Redesigning a nanobody against a Rhodococcus gas vesicle protein

The target is a GvpL/GvpF family gas vesicle protein from an unclassified Rhodococcus, possibly a single domain of it: MRTIVTNTGTWVYAVVGDGPIDADLPPGVAGERVRVIEAAGLTAVVGSVPFDTFGDEALHRNLEKADWLDDVARVHDGVVGAVAHTADTVPMRLATVYSDDDHVRATLSARRTAFDTALRRIAGRAEWGVRGRYVVAS

The starting nanobody, numbered sequentially along its chain: EVKLVESGGGLVQPGGSLRLSCAASGSDSSMSQMGWYRQTPGKQRDLVADIYSSGSTNYGDSVKGRFTISRDNTKNTVYLQMNSLKPEDTAVYYCYGLNRRVRLYWGQGTQVTVSS

A model of the two together, with the target as the first chain:
Amino acid sequence: MRTIVTNTGTWVYAVVGDGPIDADLPPGVAGERVRVIEAAGLTAVVGSVPFDTFGDEALHRNLEKADWLDDVARVHDGVVGAVAHTADTVPMRLATVYSDDDHVRATLSARRTAFDTALRRIAGRAEWGVRGRYVVAS
Amino acid sequence: EVKLVESGGGLVQPGGSLRLSCAASGSDSSMSQMGWYRQTPGKQRDLVADIYSSGSTNYGDSVKGRFTISRDNTKNTVYLQMNSLKPEDTAVYYCYGLNRRVRLYWGQGTQVTVSS
Repeated sequence: MRTIVTNTGTWVYAVVGDGPIDADLPPGVAGERVRVIEAAGLTAVVGSVPFDTFGDEALHRNLEKADWLDDVARVHDGVVGAVAHTADTVPMRLATVYSDDDHVRATLSARRTAFDTALRRIAGRAEWGVRGRYVVAS
Repeated sequence: EVKLVESGGGLVQPGGSLRLSCAASGSDSSMSQMGWYRQTPGKQRDLVADIYSSGSTNYGDSVKGRFTISRDNTKNTVYLQMNSLKPEDTAVYYCYGLNRRVRLYWGQGTQVTVSS
């Protein structure tokens, strides 16, 4: 019998301005399809990740191992790099995980001005990151 | 393009202290987080400590209370103060850093040996 993951989170790779991403994006940190979601005139580049490996406790434990860090950082950077070839890109900190897509949309809306400022090329000099927080919805 | 240069390793007696430094240089060397992993004989590289540019820190369980990490953002340099050293702290200590593009860099490692 297959074990079905009951919860997934949303790993955020990057935020870009309005408009479609026409890049062929590589698979994400869990091997998942990298996709986009939109809110407030911004686009987030994201992937669905299983909580069994990427939930807050599991993620912190995995990041204690250098080989695991090495692998997820390489994959994350690969996604960001592919996006950055086609759009002005605000890279998200490694391990930015939300409980679902709607929490990402809420963050885009709540922080619209900060993302806009970063997208005007100031992002390269500013520390931009939110440690992932998520709430299991039940 | 980013280089991490470690210093401060060496031989010390149990109960002694050492201070490690790691400086980041090169283009895009503004680091969002920096820290240290160590590799003990026969084991994987494990987190010792790291620190974000904000000043927030994480420590491995075995070093809490004995080691203190700090950074100087203007010099892109991280420091590890290691007190109350034990023989099990003997390892190669690797500096790591993630720059603003979230690219990962490793230093060449510095040997710390705790022995009487």

All structures and binding effects here come from computer prediction, not laboratory measurement.

What happens with lysine in place of the binder's Met31 and arginine in place of Ser53? Result: Predicted binding is much weaker. Neither original residue, in the CDR1 and CDR2 loops respectively, steadily touches the target. The model cannot place the variant reliably, and the contacts do not say why.

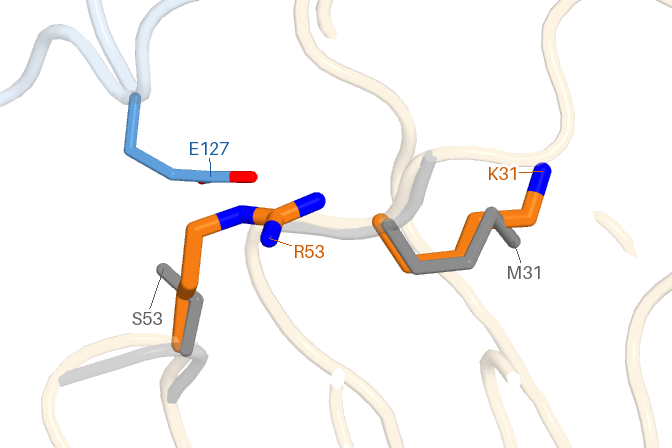
Lys31 and Arg53 overlaid on the earlier pose with target Glu127, showing old side chains in gray, new ones in orange and the target in blue. Only one of the repeated predictions is pictured each time, with dashes for its possible hydrogen bonds; the text goes by what most predictions agree on, which may be fewer bonds.

How does tryptophan in place of Tyr52, in CDR2, compare? Result: The calculation strongly disfavors it. Tyr52 rests against the target's Arg93, while the tryptophan variant has no dependable pose. Aromatic rings generally suit arginine, but this larger one may not fit.

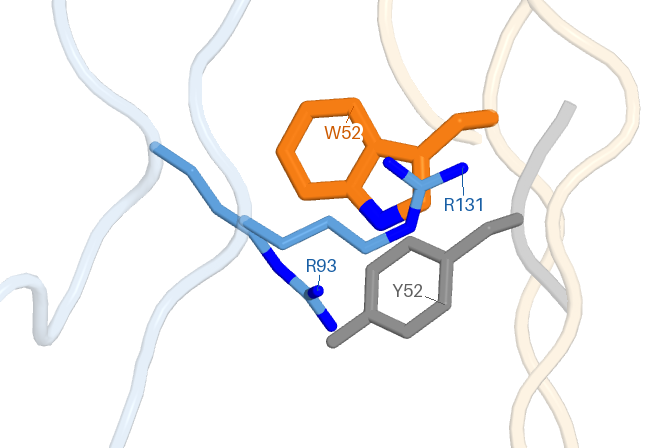
Tryptophan at 52, with target Arg93 and Arg131.

What about glutamine in place of Tyr52, with histidine in place of Ser53? Result: This design is far less likely to bind, by the model. Its position on the target becomes uncertain. Losing the ring beside target Arg93 is a plausible cause, though histidine may contribute.

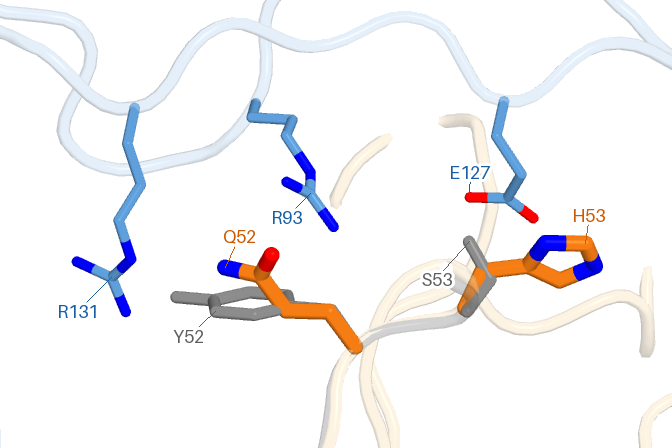
Gln52 and His53 on the earlier pose, with target Arg93, Glu127 and Arg131.

And leucine in place of Ser32, with phenylalanine in place of Tyr52? Result: The pair is expected to reduce affinity sharply. Ser32, in CDR1, only grazes target Arg93, and phenylalanine keeps Tyr52's ring without its hydroxyl. Either the greasier leucine or the missing hydroxyl could explain why no clear pose emerges.

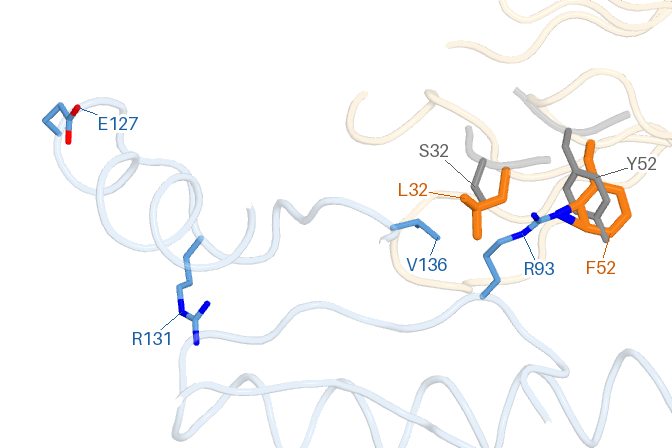
Leu32 and Phe52, with target Arg93, Glu127, Arg131 and Val136.

What comes of lysine in place of Ser53 and methionine in place of Arg101? Result: A much weaker binder is expected. Arg101, in CDR3, forms a salt bridge with target Asp77 and touches Val80. Neutral methionine cannot pair charges that way, but the unsettled pose could also stem from the lysine.

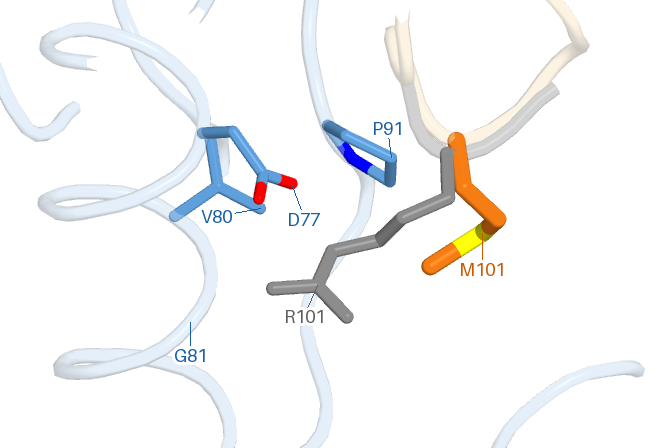
Methionine at 101, with target Asp77, Val80, Gly81 and Pro91.

How does the binder fare with glycine in place of Asn58 and threonine in place of Asn99? Result: Predicted binding falls steeply. Neither asparagine, in CDR2 or CDR3, has a lasting target contact, so the contacts leave the variant's uncertain placement unexplained.

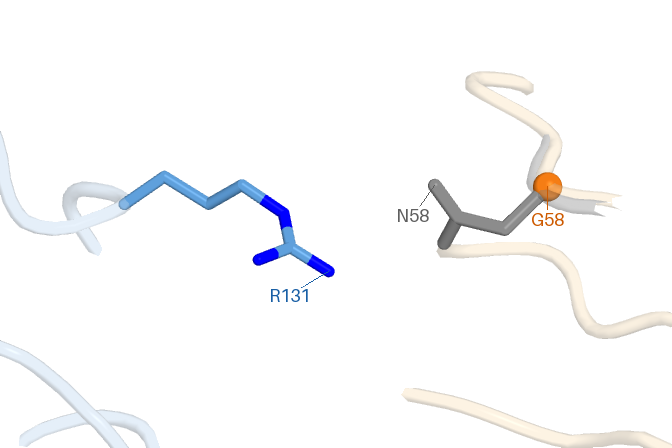
Glycine at 58 on the earlier pose, with target Arg131.

What does tryptophan in place of Arg103 do? Result: The swap is heavily disfavored by the calculation. This CDR3 arginine lies against target Asp77 and makes a salt bridge with it. Tryptophan trades the charge for a rigid ring, which probably explains why the model no longer settles on a pose.

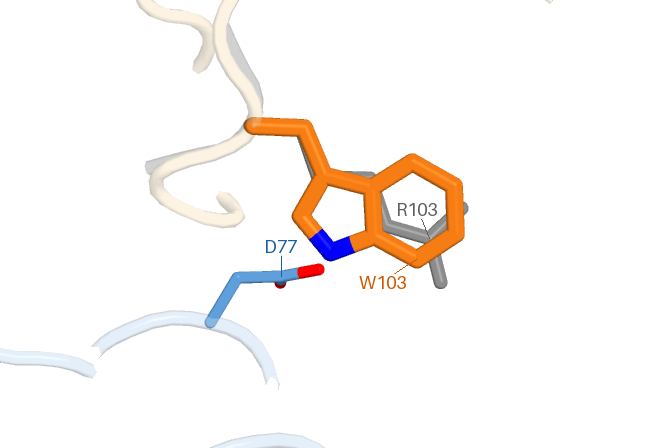
Tryptophan at 103 on the earlier pose, with target Asp77.

What about asparagine in place of Ser32 and serine in place of Asn99? Result: By the model, binding becomes much less likely. Ser32 only brushes target Arg93 and Asn99 has no steady partner, which offers little explanation for the lack of a reliable pose.

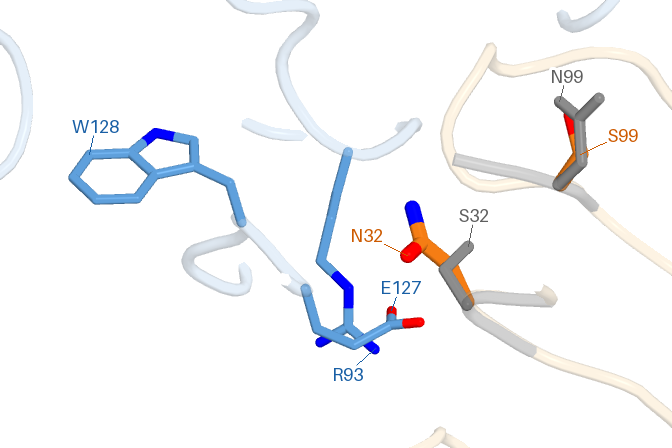
Asn32 and Ser99 on the earlier pose, with target Arg93, Glu127 and Trp128.

What follows from glutamate in place of Arg101? Result: It is expected to reduce affinity greatly. A negative side chain replaces one that paired with target Asp77, and the pose becomes doubtful. Repulsion between the two acids is a reasonable inference.

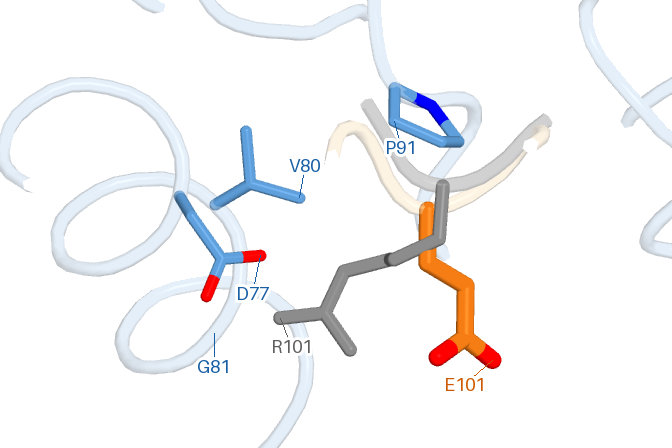
Glutamate at 101, with target Asp77, Val80, Gly81 and Pro91.

How about histidine in place of Tyr52 and alanine in place of Ser53? Result: The design is expected to be a far weaker binder. No trustworthy pose remains. Histidine's smaller ring may cover target Arg93 poorly, although its effect cannot be separated from alanine's.

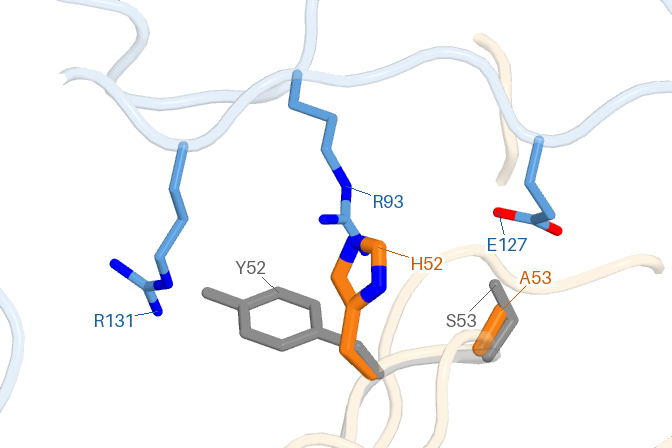
His52 and Ala53 on the earlier pose, with target Arg93, Glu127 and Arg131.

And glutamine in place of both Tyr52 and Ser53? Result: Predicted binding is far weaker, and the starting nanobody remains the running best. As when Gln52 came with histidine, the model cannot place the binder firmly, consistent with the tyrosine ring mattering at target Arg93.

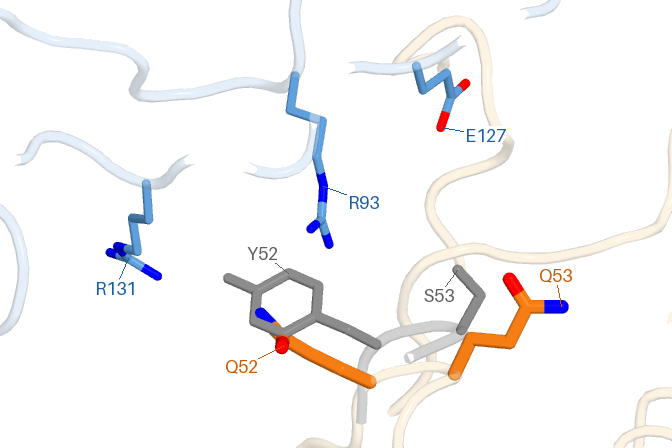
Gln52 and Gln53, with target Arg93, Glu127 and Arg131.

What happens with tyrosine in place of Val102, in CDR3? Result: The swap is expected to enhance affinity, and this design becomes the running best. Valine touched target His76 and Leu94, whereas tyrosine lies along the loop residues Pro91, Met92 and Arg93. Its broad ring probably suits that stretch.

Elsewhere, the binder's Tyr37 gains contact with target Glu64, and its Gln44 with target Lys65. Arg101 lets go of Asp77 and Val80, so that salt bridge is dispensable here.

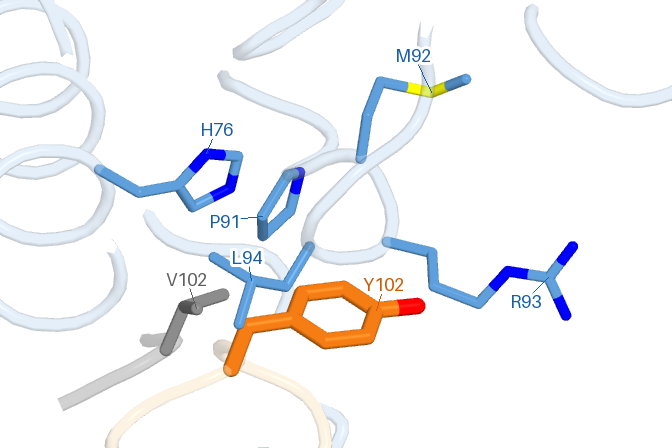
Tyrosine at 102, with target His76, Pro91, Met92, Arg93 and Leu94.

Building on that, what about phenylalanine in place of both Tyr59 and Tyr102? Result: The calculation favors the pair, and both are carried forward. Phe102 meets the same target residues, Pro91, Met92 and Arg93, suggesting that the ring matters more than the hydroxyl. Position 59, in CDR2, has no steady contact before or after, so the contacts do not explain the gain.

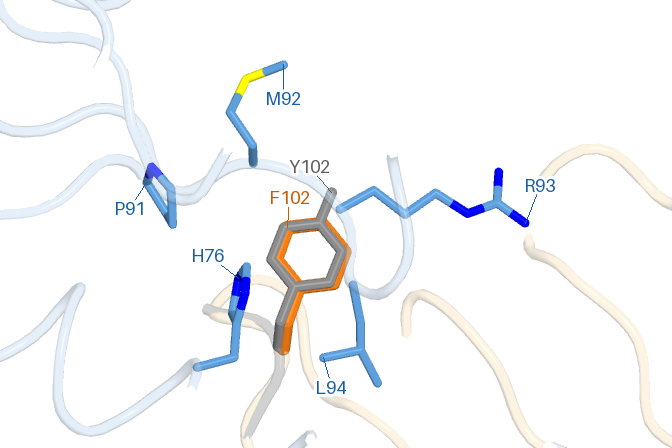
Phenylalanine at 102, with target His76, Pro91, Met92, Arg93 and Leu94.

What comes of aspartate in place of Tyr52 and tyrosine in place of Arg103? Result: This design is much less likely to bind, by the model. In the running best, Tyr52 both touches and hydrogen bonds to target Arg93, while Arg103 pairs with Asp77. Aspartate could in principle attract Arg93, but no convincing pose appears, and either swap could be responsible.

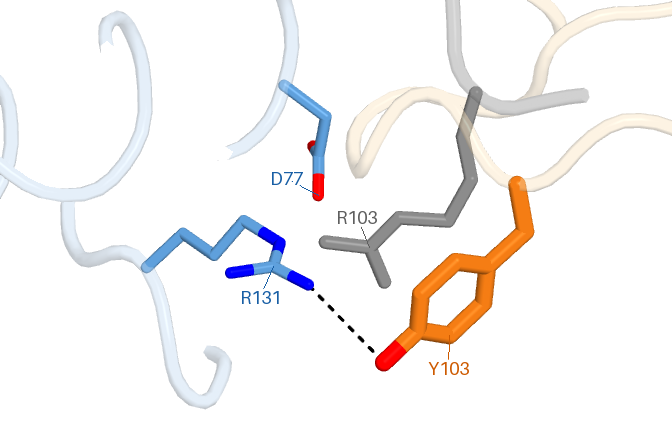
Tyrosine at 103, with target Asp77 and Arg131.

How does serine in place of Tyr52 compare? Result: A large drop in affinity is predicted. Serine keeps a hydroxyl, but is probably too short to reproduce tyrosine's hydrogen bond and ring contact with target Arg93. The binder's placement becomes uncertain.

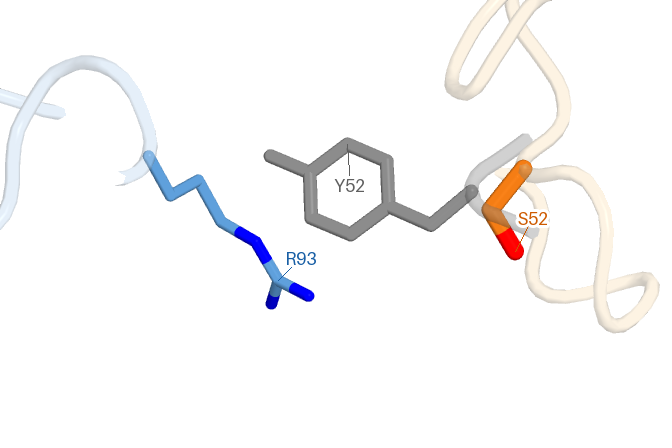
Serine at 52, with target Arg93.

And serine in place of Tyr52 together with aspartate in place of Leu98? Result: The calculation strongly disfavors the combination. Leu98, in CDR3, rests against target Leu94, a hydrophobic neighbor that would ordinarily suit a charge poorly. But Ser52 alone already unsettles the pose, so aspartate's share is unknown.

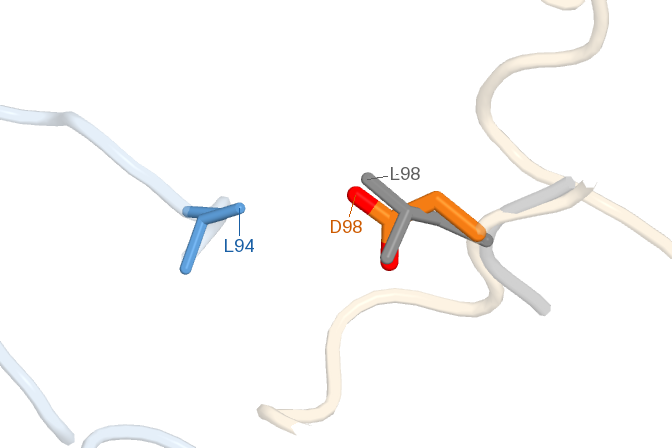
Aspartate at 98 on the earlier pose, with target Leu94.

What happens with aspartate in place of Ser32 and tyrosine in place of Phe102? Result: Predicted binding is stronger, making this the running best. Ser32 had no steady contact in the design it replaces, while Asp32 forms a salt bridge with target Arg93. The restored Tyr102 keeps the contacts with target Pro91, Met92 and Arg93, and the binder's Gln44 loses one with target Asp67. The new charge pair is the likelier source of the gain, though neither swap is tested alone here.

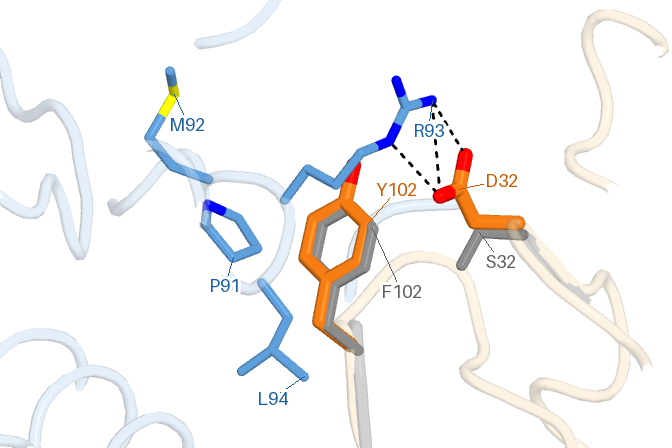
Asp32 and Tyr102, with target Pro91, Met92, Arg93 and Leu94.

What about methionine in place of Tyr96 and isoleucine in place of Leu98, both in CDR3? Result: The design is expected to be a stronger binder, and both swaps are kept. Tyr96 sat against target Leu69 and Leu98 against target Leu94, but their replacements only skim those residues. Meanwhile, the binder's Arg103 adds close contact with Asp77. The loop may sit more comfortably, though the contacts do not clearly account for the improvement.

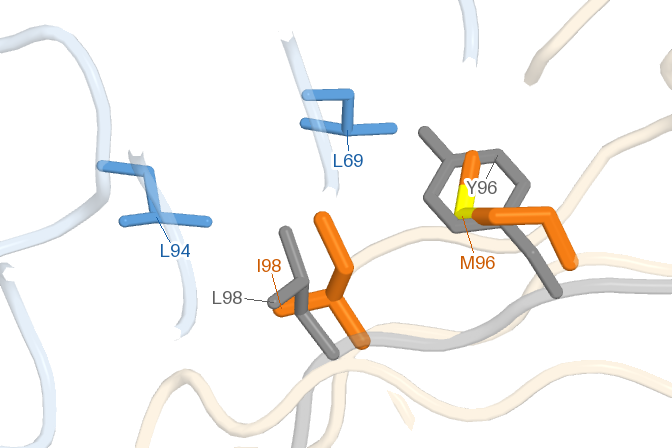
Met96 and Ile98, with target Leu69 and Leu94.

That design is the best overall, carrying Asp32, Phe59, Met96, Ile98 and Tyr102. Its predicted binding is far stronger than the starting nanobody's, and its modelled interface is confident. Its sequence: EVKLVESGGGLVQPGGSLRLSCAASGSDSSMDQMGWYRQTPGKQRDLVADIYSSGSTNFGDSVKGRFTISRDNTKNTVYLQMNSLKPEDTAVYYCMGINRRYRLYWGQGTQVTVSS

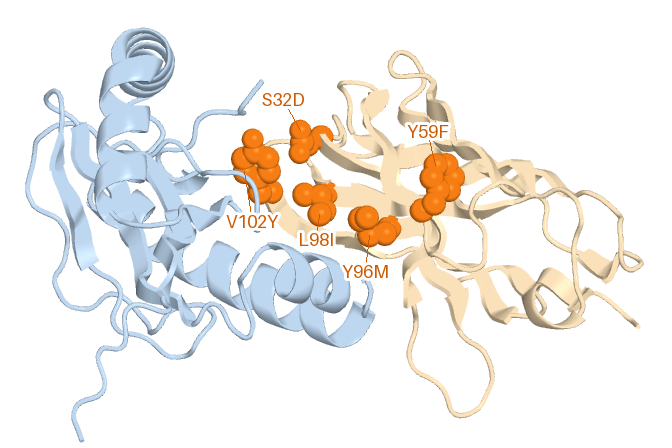
The final complex, with the target pale blue, the binder pale orange and side chains that differ from the start as orange spheres.

So what does this target want? The predictions favor surrounding its Arg93 with an acid at binder position 32, tyrosine at 52, and tyrosine or phenylalanine at 102, whose ring also covers target Pro91 and Met92. They favor a positive Arg103 facing target Asp77. The binder's Arg101 ends up against target Tyr134, and methionine at 96 with isoleucine at 98 is preferred despite the lighter contact.

The rest of the modelled interface relies on binder residues that are never swapped. Tyr37, Leu104 and Trp106 supply aromatic and hydrophobic surface around target Leu69, with Tyr37 hydrogen bonding to the backbone of Leu63 and Trp106 to Asp70. The binder's Arg45 and Leu47 make backbone hydrogen bonds with target Ala66 and Glu64, while its Asp46 and Asp61 pair with target Lys65 and Arg61.

The calculations argue against replacing Tyr52, giving up the charge at 103, or putting an acid at 101. Every design that changes Ser53 or Asn99 is also strongly disfavored, though always alongside another swap, so a lack of target contact is no guarantee that a position is free to vary.